A nanobody against a RimI-like enzyme from Deinococcus

The binder covers one face of a helix rich in alanine, together with the acidic loop that leads into it. This surface belongs to the target, a Deinococcus enzyme resembling the ribosomal protein S18 acetylase RimI. All structures and binding outcomes here come from computation, and none has been measured.

Target sequence: MTDAALPPHCTLRSATSSDAALLARFRALMFQDMGAPLEDGTEAFWAAHFSGAVAEGGYRAVIAEVSGEAVACAGLMVFPTIPTPGDPSGRRAHIQGVYTVPEQRGRGLASAVTRAALRLAQAEGIGSANLNASVMGAGVYERMGFTPAKAPEYRLNLREATL

Starting nanobody (VHH): EVQLQASGGGFVQPGGSLRLSCAASGSISSLPVVGWFRQAPGKEREFVSAILTRGSDTSYYADSVKGRFTISRDNSKNTVYLQMNSLRAEDTATYYCAPIKAGFKRSAYDYWGQGTQVTVSS

Folding the sequences together gives this model.
Amino acid sequence: MTDAALPPHCTLRSATSSDAALLARFRALMFQDMGAPLEDGTEAFWAAHFSGAVAEGGYRAVIAEVSGEAVACAGLMVFPTIPTPGDPSGRRAHIQGVYTVPEQRGRGLASAVTRAALRLAQAEGIGSANLNASVMGAGVYERMGFTPAKAPEYRLNLREATL
Amino acid sequence: EVQLQASGGGFVQPGGSLRLSCAASGSISSLPVVGWFRQAPGKEREFVSAILTRGSDTSYYADSVKGRFTISRDNSKNTVYLQMNSLRAEDTATYYCAPIKAGFKRSAYDYWGQGTQVTVSS
């Protein structure tokens, strides 16, 4: 991966399970920024989840640091799929949890951590990646080579559905 | 299903200390997160502290208890502890330990077991 587009004193690294608390904190801050209040204890539960998921390889993450302090991350969830001729890898990646602390926004860090996560997936032979783009982020992802889905996604809330 | 039982409450003067225990009926590590909660009369149950039971023992605290309370665990004894120092009258409550589940509100469906009473008064 190239660091030529990174801000001064910025480095990228892969997360390990010892970063679980950091990943949980960034997820909590992301939800707070979206105006979604969280019950106390949710961050602890996410930290436990990330500790297991990173250790087992189901979740990967890239962390950006400025002067040794973590300031941004992007997550990569890896799913098994049935191999196809177009993608024999039998795995698909979903980018999520892209977060940059407010004081470091507008410096290309979200793009940098997302590209680094995609390179990790590519190096592992994962054949495809997807994400849900915010309105503000769509242009960034299109410049990375993402294309919009041709048809809308339909969702059903099974916790509330009567079937 | 692993059951959790809080104990160790009592009467203490302001500035005093108590240590609460949360004993599990089986392996504590089967519960990814264990939390302490408290409820004073006429108030809603509130979060006090939480600890991861596997790997890192990363701990979380409500702002009102940071610096005074310390959560810990001993997996060989299947127990989580809450060391409470510099106790204040507003810490008076029934204390409960319970598993923490993200995405679920604490509701009538959650079984909390018996609590342990902590009373701080002069």

Residues are numbered sequentially along each chain, not by an antibody scheme. Mutations are always in the binder, and each mutant is built on the running best.

Binder Ala50 in CDR2 grazes target Ala44, and Lys101 in CDR3 grazes target Phe45. Is Ala50Trp/Lys101Val predicted to bind more tightly than the starting design? No; predicted binding is weaker, and no reliable pose emerges. Tryptophan may be too large to fit against the helix, though the effects of the two mutations cannot be separated.

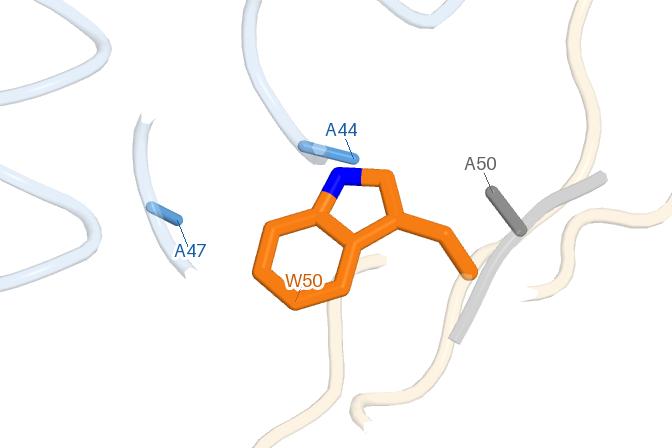
Ala50Trp near target Ala44 and Ala47, with the old side chain gray, the new one orange and target residues blue. Only one of the repeated predictions is pictured each time, with dashes for its possible hydrogen bonds; the description keeps to bonds found in a majority of the models.

Val33 in CDR1 rests against target Ala44. Which word fits the modelled binding of Val33Phe, stronger or weaker? Weaker. The mutant has no well-defined placement, perhaps because an aromatic ring needs more room than this spot offers.

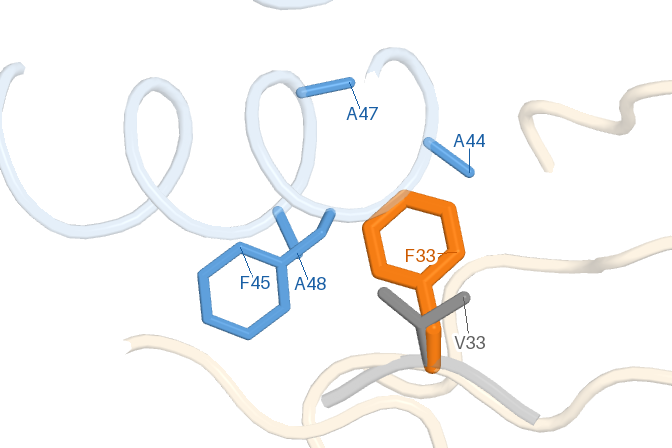
Val33Phe with target Ala44, Phe45, Ala47 and Ala48.

Leu52 in CDR2 lies on target Ala47 and Ala48. Would Leu52Asp be expected to compromise the binder's hold? Yes, the predicted hold loosens, and the pose is uncertain. Aspartate would bring a charge against methyl groups, which probably cannot make up for the water it has to shed.

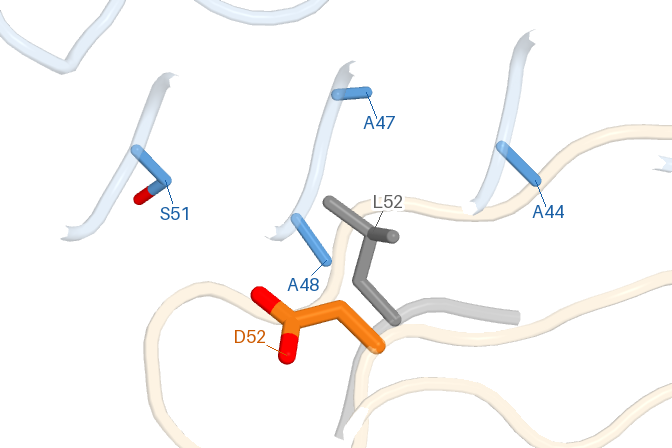
Leu52Asp with target Ala44, Ala47, Ala48 and Ser51.

Leu52Gly/Lys101Gly removes both the leucine on those target alanines and the lysine that brushes target Phe45. Should we expect it to leave binding intact, or change it? Change it, for the worse, in the prediction. No dependable pose results. Losing the leucine's nonpolar packing is a plausible cause, although both glycines could also loosen their loops.

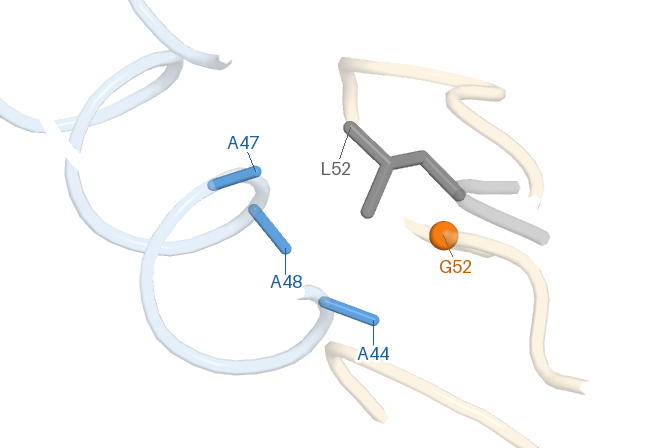
Leu52Gly with target Ala44, Ala47 and Ala48.

In CDR3, Ala102 sits against target Phe45, which Lys101 only skims. Do the predictions agree with the claim that Lys101Gly/Ala102Pro is a better binder? They disagree; it is about equal. Gly101 and Pro102 meet Phe45 much as before, and binder Tyr60 adds a contact with target Ala47. The lysine side chain appears dispensable here. The starting design remains the running best.

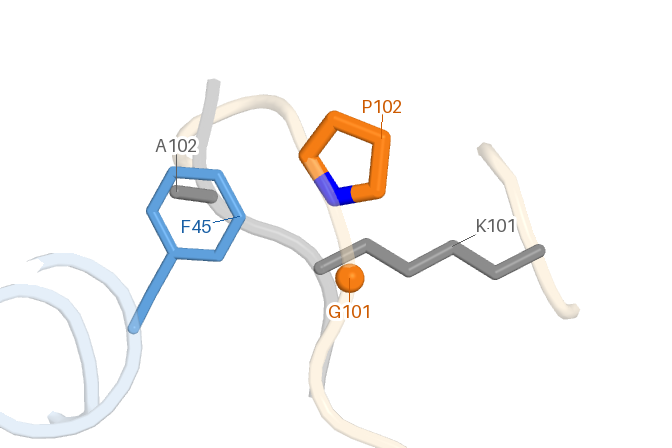
Lys101Gly/Ala102Pro beside target Phe45.

Ile100 in CDR3 touches Gly41 in the target's loop. Would one expect Ile100Tyr to bind less well than the running best? No; better binding is predicted, and the mutation is carried forward. Tyr100 lies against target Phe45 and Ala48, and the binder shifts. Its Thr58, Tyr60 and Ala62 gain contacts with target Ala21, Ala47 and Asp40, respectively, while Val33 leaves target Ala44 and Leu52 leaves target Ala47 and Ala48. The benefit may owe as much to this new seating as to the ring itself.

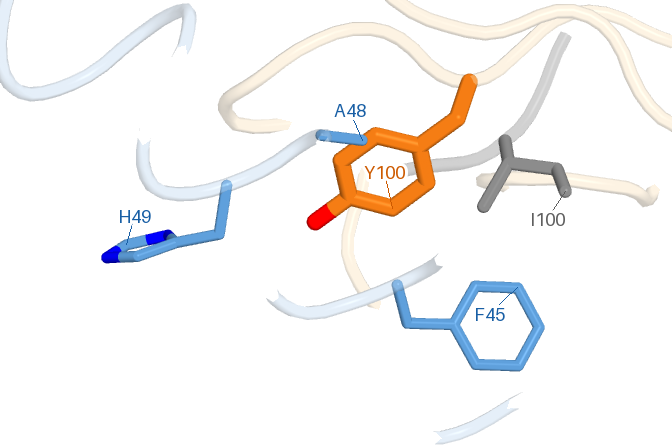
Ile100Tyr with target Phe45, Ala48 and His49.

Leu52 now rests on target Ala21, in a neighboring helix, and Lys101 has no lasting contact. Is Leu52Met/Lys101Gly computed to bind more tightly than the running best? Yes, predicted binding is tighter, and both mutations are kept. Met52 spans target Ala21 and Ala47, while Gly101 lightly meets target Phe45 and Ala48. Flexible, nonpolar methionine may suit the space between the helices, but the glycine could also help by letting CDR3 settle closer.

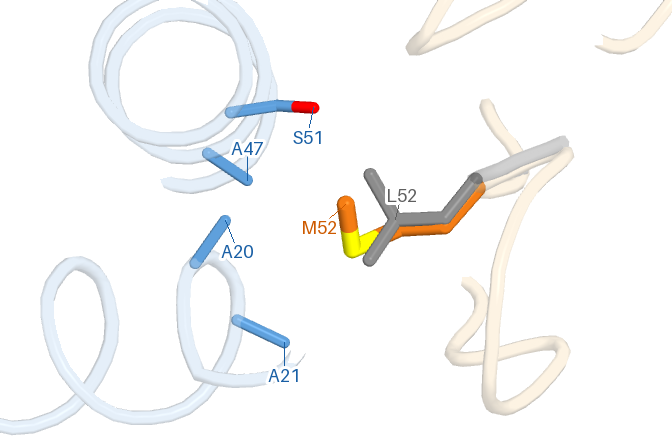
Leu52Met with target Ala20, Ala21, Ala47 and Ser51.

Pro32 in CDR1 touches target Ser51. Tyr100 now hydrogen-bonds to the backbone of target Gly41 and presses on that residue, Ala44 and Phe45. Is the predicted binding of Pro32Ile/Tyr100Arg stronger or weaker? Much weaker, with no settled pose. Arginine would put a charge on a largely nonpolar patch, and losing proline might reshape CDR1; either could be responsible.

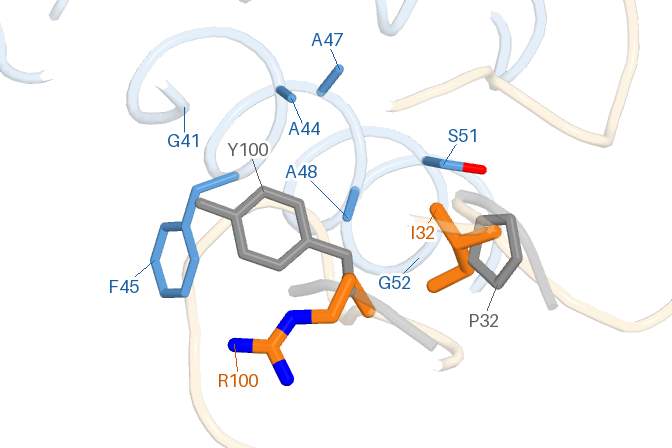
Pro32Ile/Tyr100Arg with target residues including Gly41, Ala44, Phe45 and Ser51.

Tyr100Ile restores the original residue, giving up the ring on target Ala44 and Phe45 and its hydrogen bond to Gly41. Would this likely compromise the hold? Unlikely; the hold is predicted to tighten, and this mutant becomes the running best. Ile100 now contacts target Phe45 and Ala48, whereas it began on Gly41. The preference at position 100 seems to depend on its surroundings, which now include binder Met52 and Gly101.

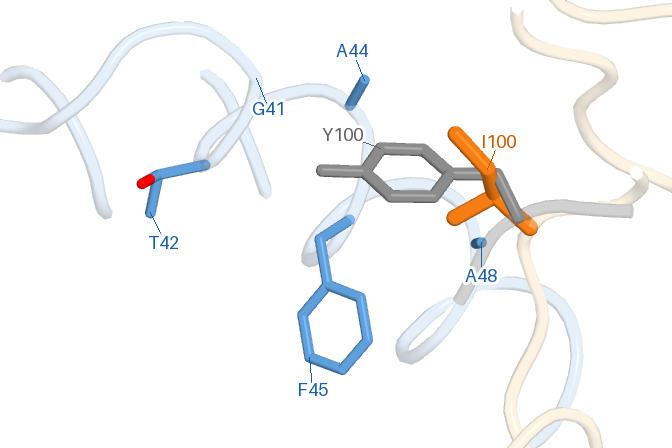
Tyr100Ile with target Gly41, Thr42, Ala44, Phe45 and Ala48.

Ala50 still makes only glancing contact with target Ala44. Should we expect Ala50Ile to leave binding intact, or change it? Change it, with predicted binding far worse and no trustworthy pose. A light contact need not mean spare room: branched isoleucine may crowd the helix or neighboring binder residues.

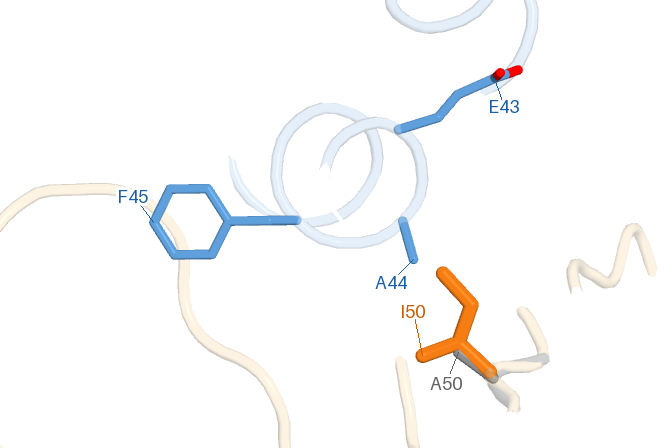
Ala50Ile with target Glu43, Ala44 and Phe45.

Thr58 in CDR2 leans on target Ala21. If someone expects Thr58Tyr to be a better binder than the running best, should we agree? No; it is predicted to bind far worse. Tyr58 reaches target Ala20, Ala47, Ala48 and Ser51, and the binder moves. Its Val33 trades target Ala48 for Phe45, its Phe37 meets target Asp40 and Gly41, and its Phe47 and Ala62 lose Asp40. The large ring seems to win its contacts by displacing a better arrangement.

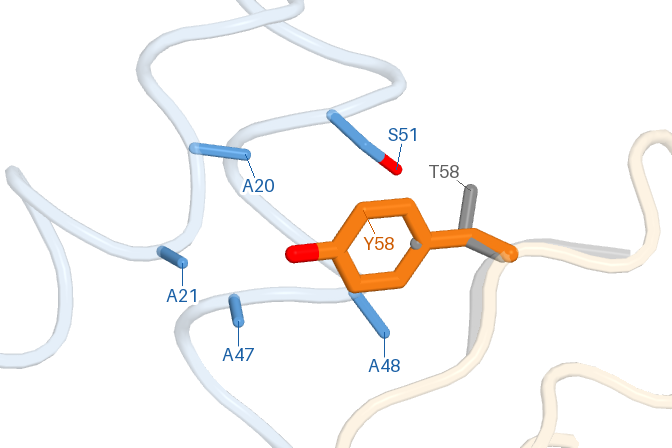
Thr58Tyr with target Ala20, Ala21, Ala47, Ala48 and Ser51.

Thr58Ser takes a methyl group from that same threonine on target Ala21. Would one expect this mutant to bind less well? Yes, it is predicted to bind much more weakly, and the binder cannot be placed with confidence. Together with the tyrosine result, this suggests that threonine supplies useful nonpolar contact without excess bulk.

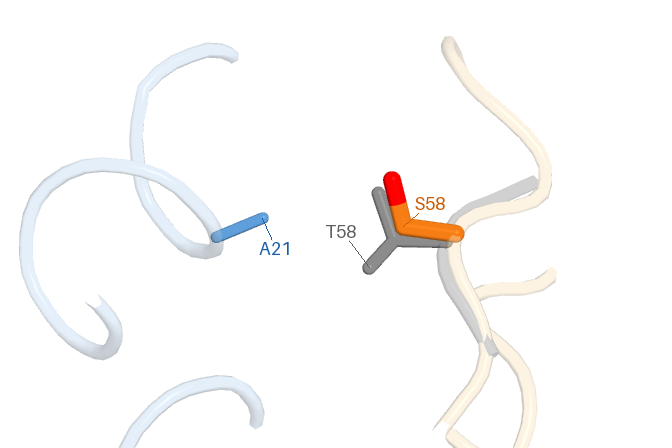
Thr58Ser beside target Ala21.

Pro32 sits against target Ser51, while Gly103 in CDR3 has no consistent partner. Is Pro32His/Gly103Tyr modelled to bind more tightly than the running best? Yes, modelled binding tightens, and both mutations go forward. His32 touches target Ala48 and Ser51 and hydrogen-bonds to the serine, while Tyr103 hydrogen-bonds to target Glu39. Binder Val33 and Met52 also pick up target Ala47, and binder Phe104 picks up target Gly41. Polar anchors at opposite ends of the patch may steady the packing between them, though neither mutation can take sole credit.

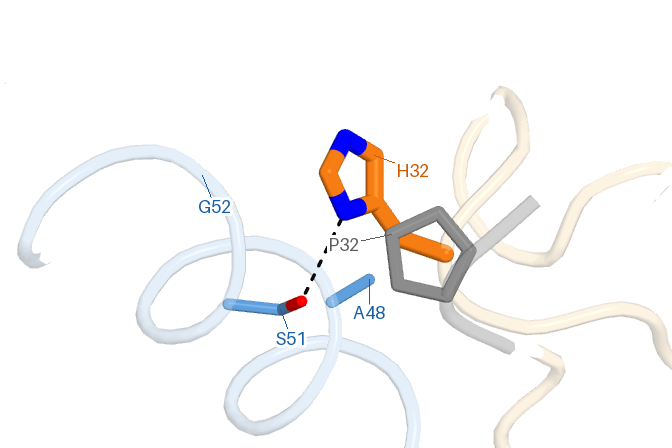
Pro32His with target Ala48, Ser51 and Gly52.

Val33 now nestles against target Ala47 and Ala48. Which describes the computed binding of Val33Lys, stronger or weaker? Weaker by a wide margin, and no clear pose is found. Lysine is probably too long for this spot, and the alanines offer nothing to balance its charge.

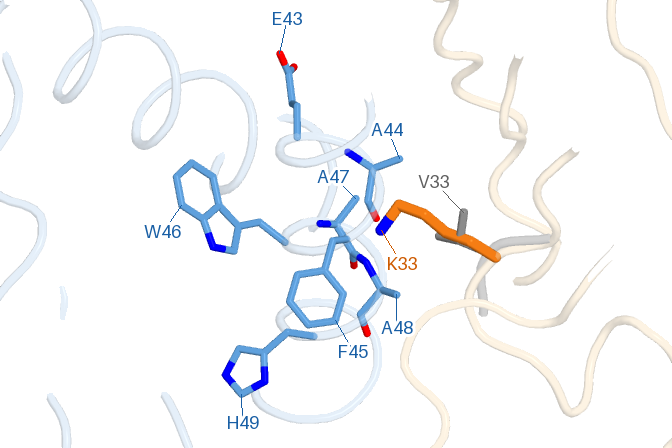
Val33Lys with the target stretch from Glu43 to His49.

His32 contacts target Ala48 and Ser51, with a hydrogen bond to the latter. Would His32Ser likely compromise the hold? Yes, severely, according to the prediction. Ser32 keeps a hydrogen bond to Ser51 but lacks the ring's packing. Binder Phe47 gains target Ala44, yet Tyr103 loses its bond to target Glu39, and binder Phe104 and Lys105 come away from target Gly41 and Phe45, respectively. The bond to Ser51 alone appears insufficient; the ring may help position the whole binder.

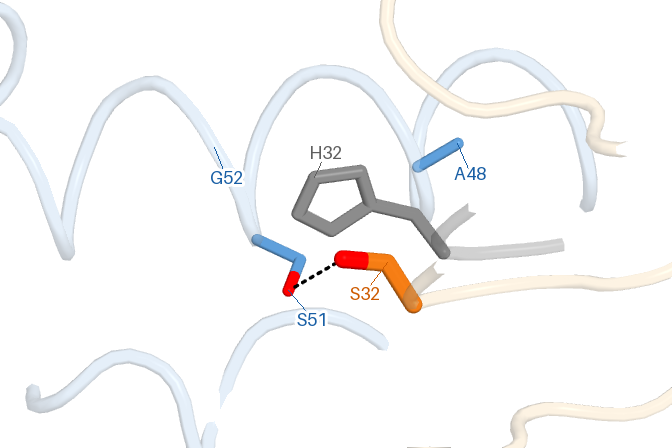
His32Ser with target Ala48, Ser51 and Gly52.

Ala50Thr modestly enlarges the side chain that grazes target Ala44. Should we expect binding to stay intact, or to change? To change, and the predicted loss is large, leaving no reliable pose. Threonine is branched like isoleucine, and the poor showing of every larger residue tried here points to a lack of space.

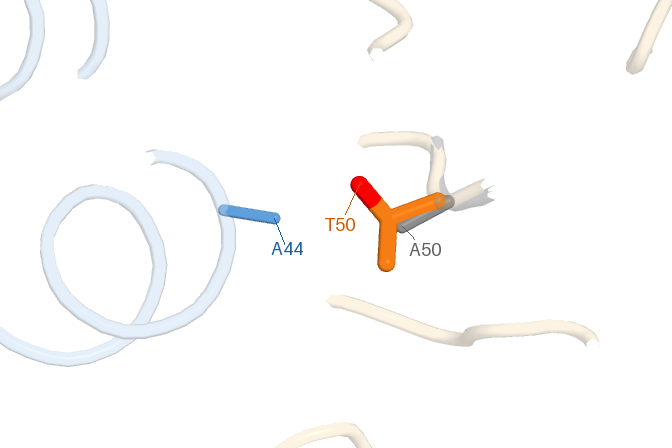
Ala50Thr beside target Ala44.

His32Met exchanges the ring that touches target Ala48 and bonds to target Ser51 for a flexible, nonpolar chain. Would one expect poorer binding than with the running best? Yes, predicted binding is far weaker. Met32 makes no persistent target contact, and Tyr103 again loses its bond to target Glu39. Histidine's combination of packing and hydrogen bonding seems to matter, since neither serine nor methionine reproduces it.

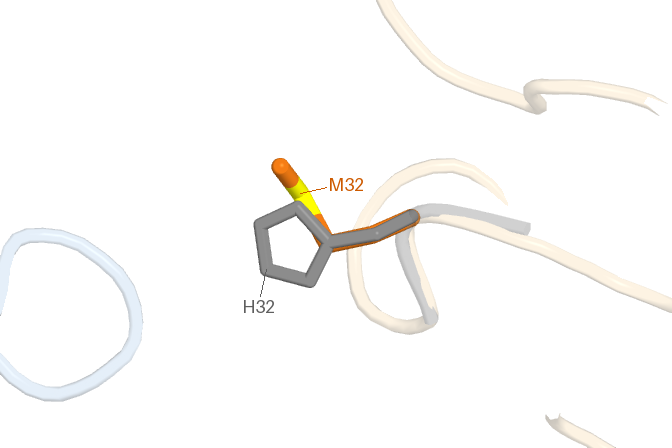
Close-up of the binder mutation His32Met.

The best design overall is the one reached with Pro32His/Gly103Tyr. It differs from the start by Pro32His/Leu52Met/Lys101Gly/Gly103Tyr, with position 100 back at isoleucine. It is predicted to bind far better than the starting nanobody, and its interface is modelled with confidence.

Final sequence: EVQLQASGGGFVQPGGSLRLSCAASGSISSLHVVGWFRQAPGKEREFVSAIMTRGSDTSYYADSVKGRFTISRDNSKNTVYLQMNSLRAEDTATYYCAPIGAYFKRSAYDYWGQGTQVTVSS

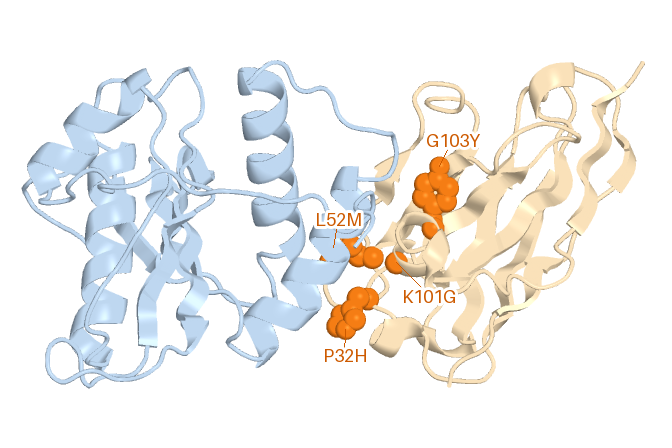
The whole final complex, with the target pale blue, the binder pale orange and side chains that differ from the start as orange spheres.

What does this target want from a binder? Over its helices, the predictions favor moderately sized side chains that offer nonpolar contact: Val33 on target Ala47 and Ala48, Met52 across target Ala21 and Ala47, Thr58 on target Ala21, and Ile100, with glycine next to it, on target Ala44 and Phe45. The binder's framework takes part too, with aromatic Tyr60 on target Glu43 and Ala44, and Phe47 on target Asp40 and Gly41. Binder Ala62 also touches Asp40, while binder Asp63 places a like charge near it, a possible liability that no mutant tests.

At the edges, the predictions favor rings that can hydrogen-bond, His32 to target Ser51 and Tyr103 to target Glu39, although the tyrosine is never tested alone. Alongside, binder Phe104 covers target Glu39, Gly41, Thr42 and Phe45, and binder Lys105 also leans on Phe45.

The predictions argue against enlarging Ala50, putting bulk or charge at position 33, placing aspartate or probably glycine at 52, making Thr58 either smaller or much larger, and trading His32 for a residue that cannot both pack and hydrogen-bond. They favor a close fit to the target's alanines, with polar partners at the rim.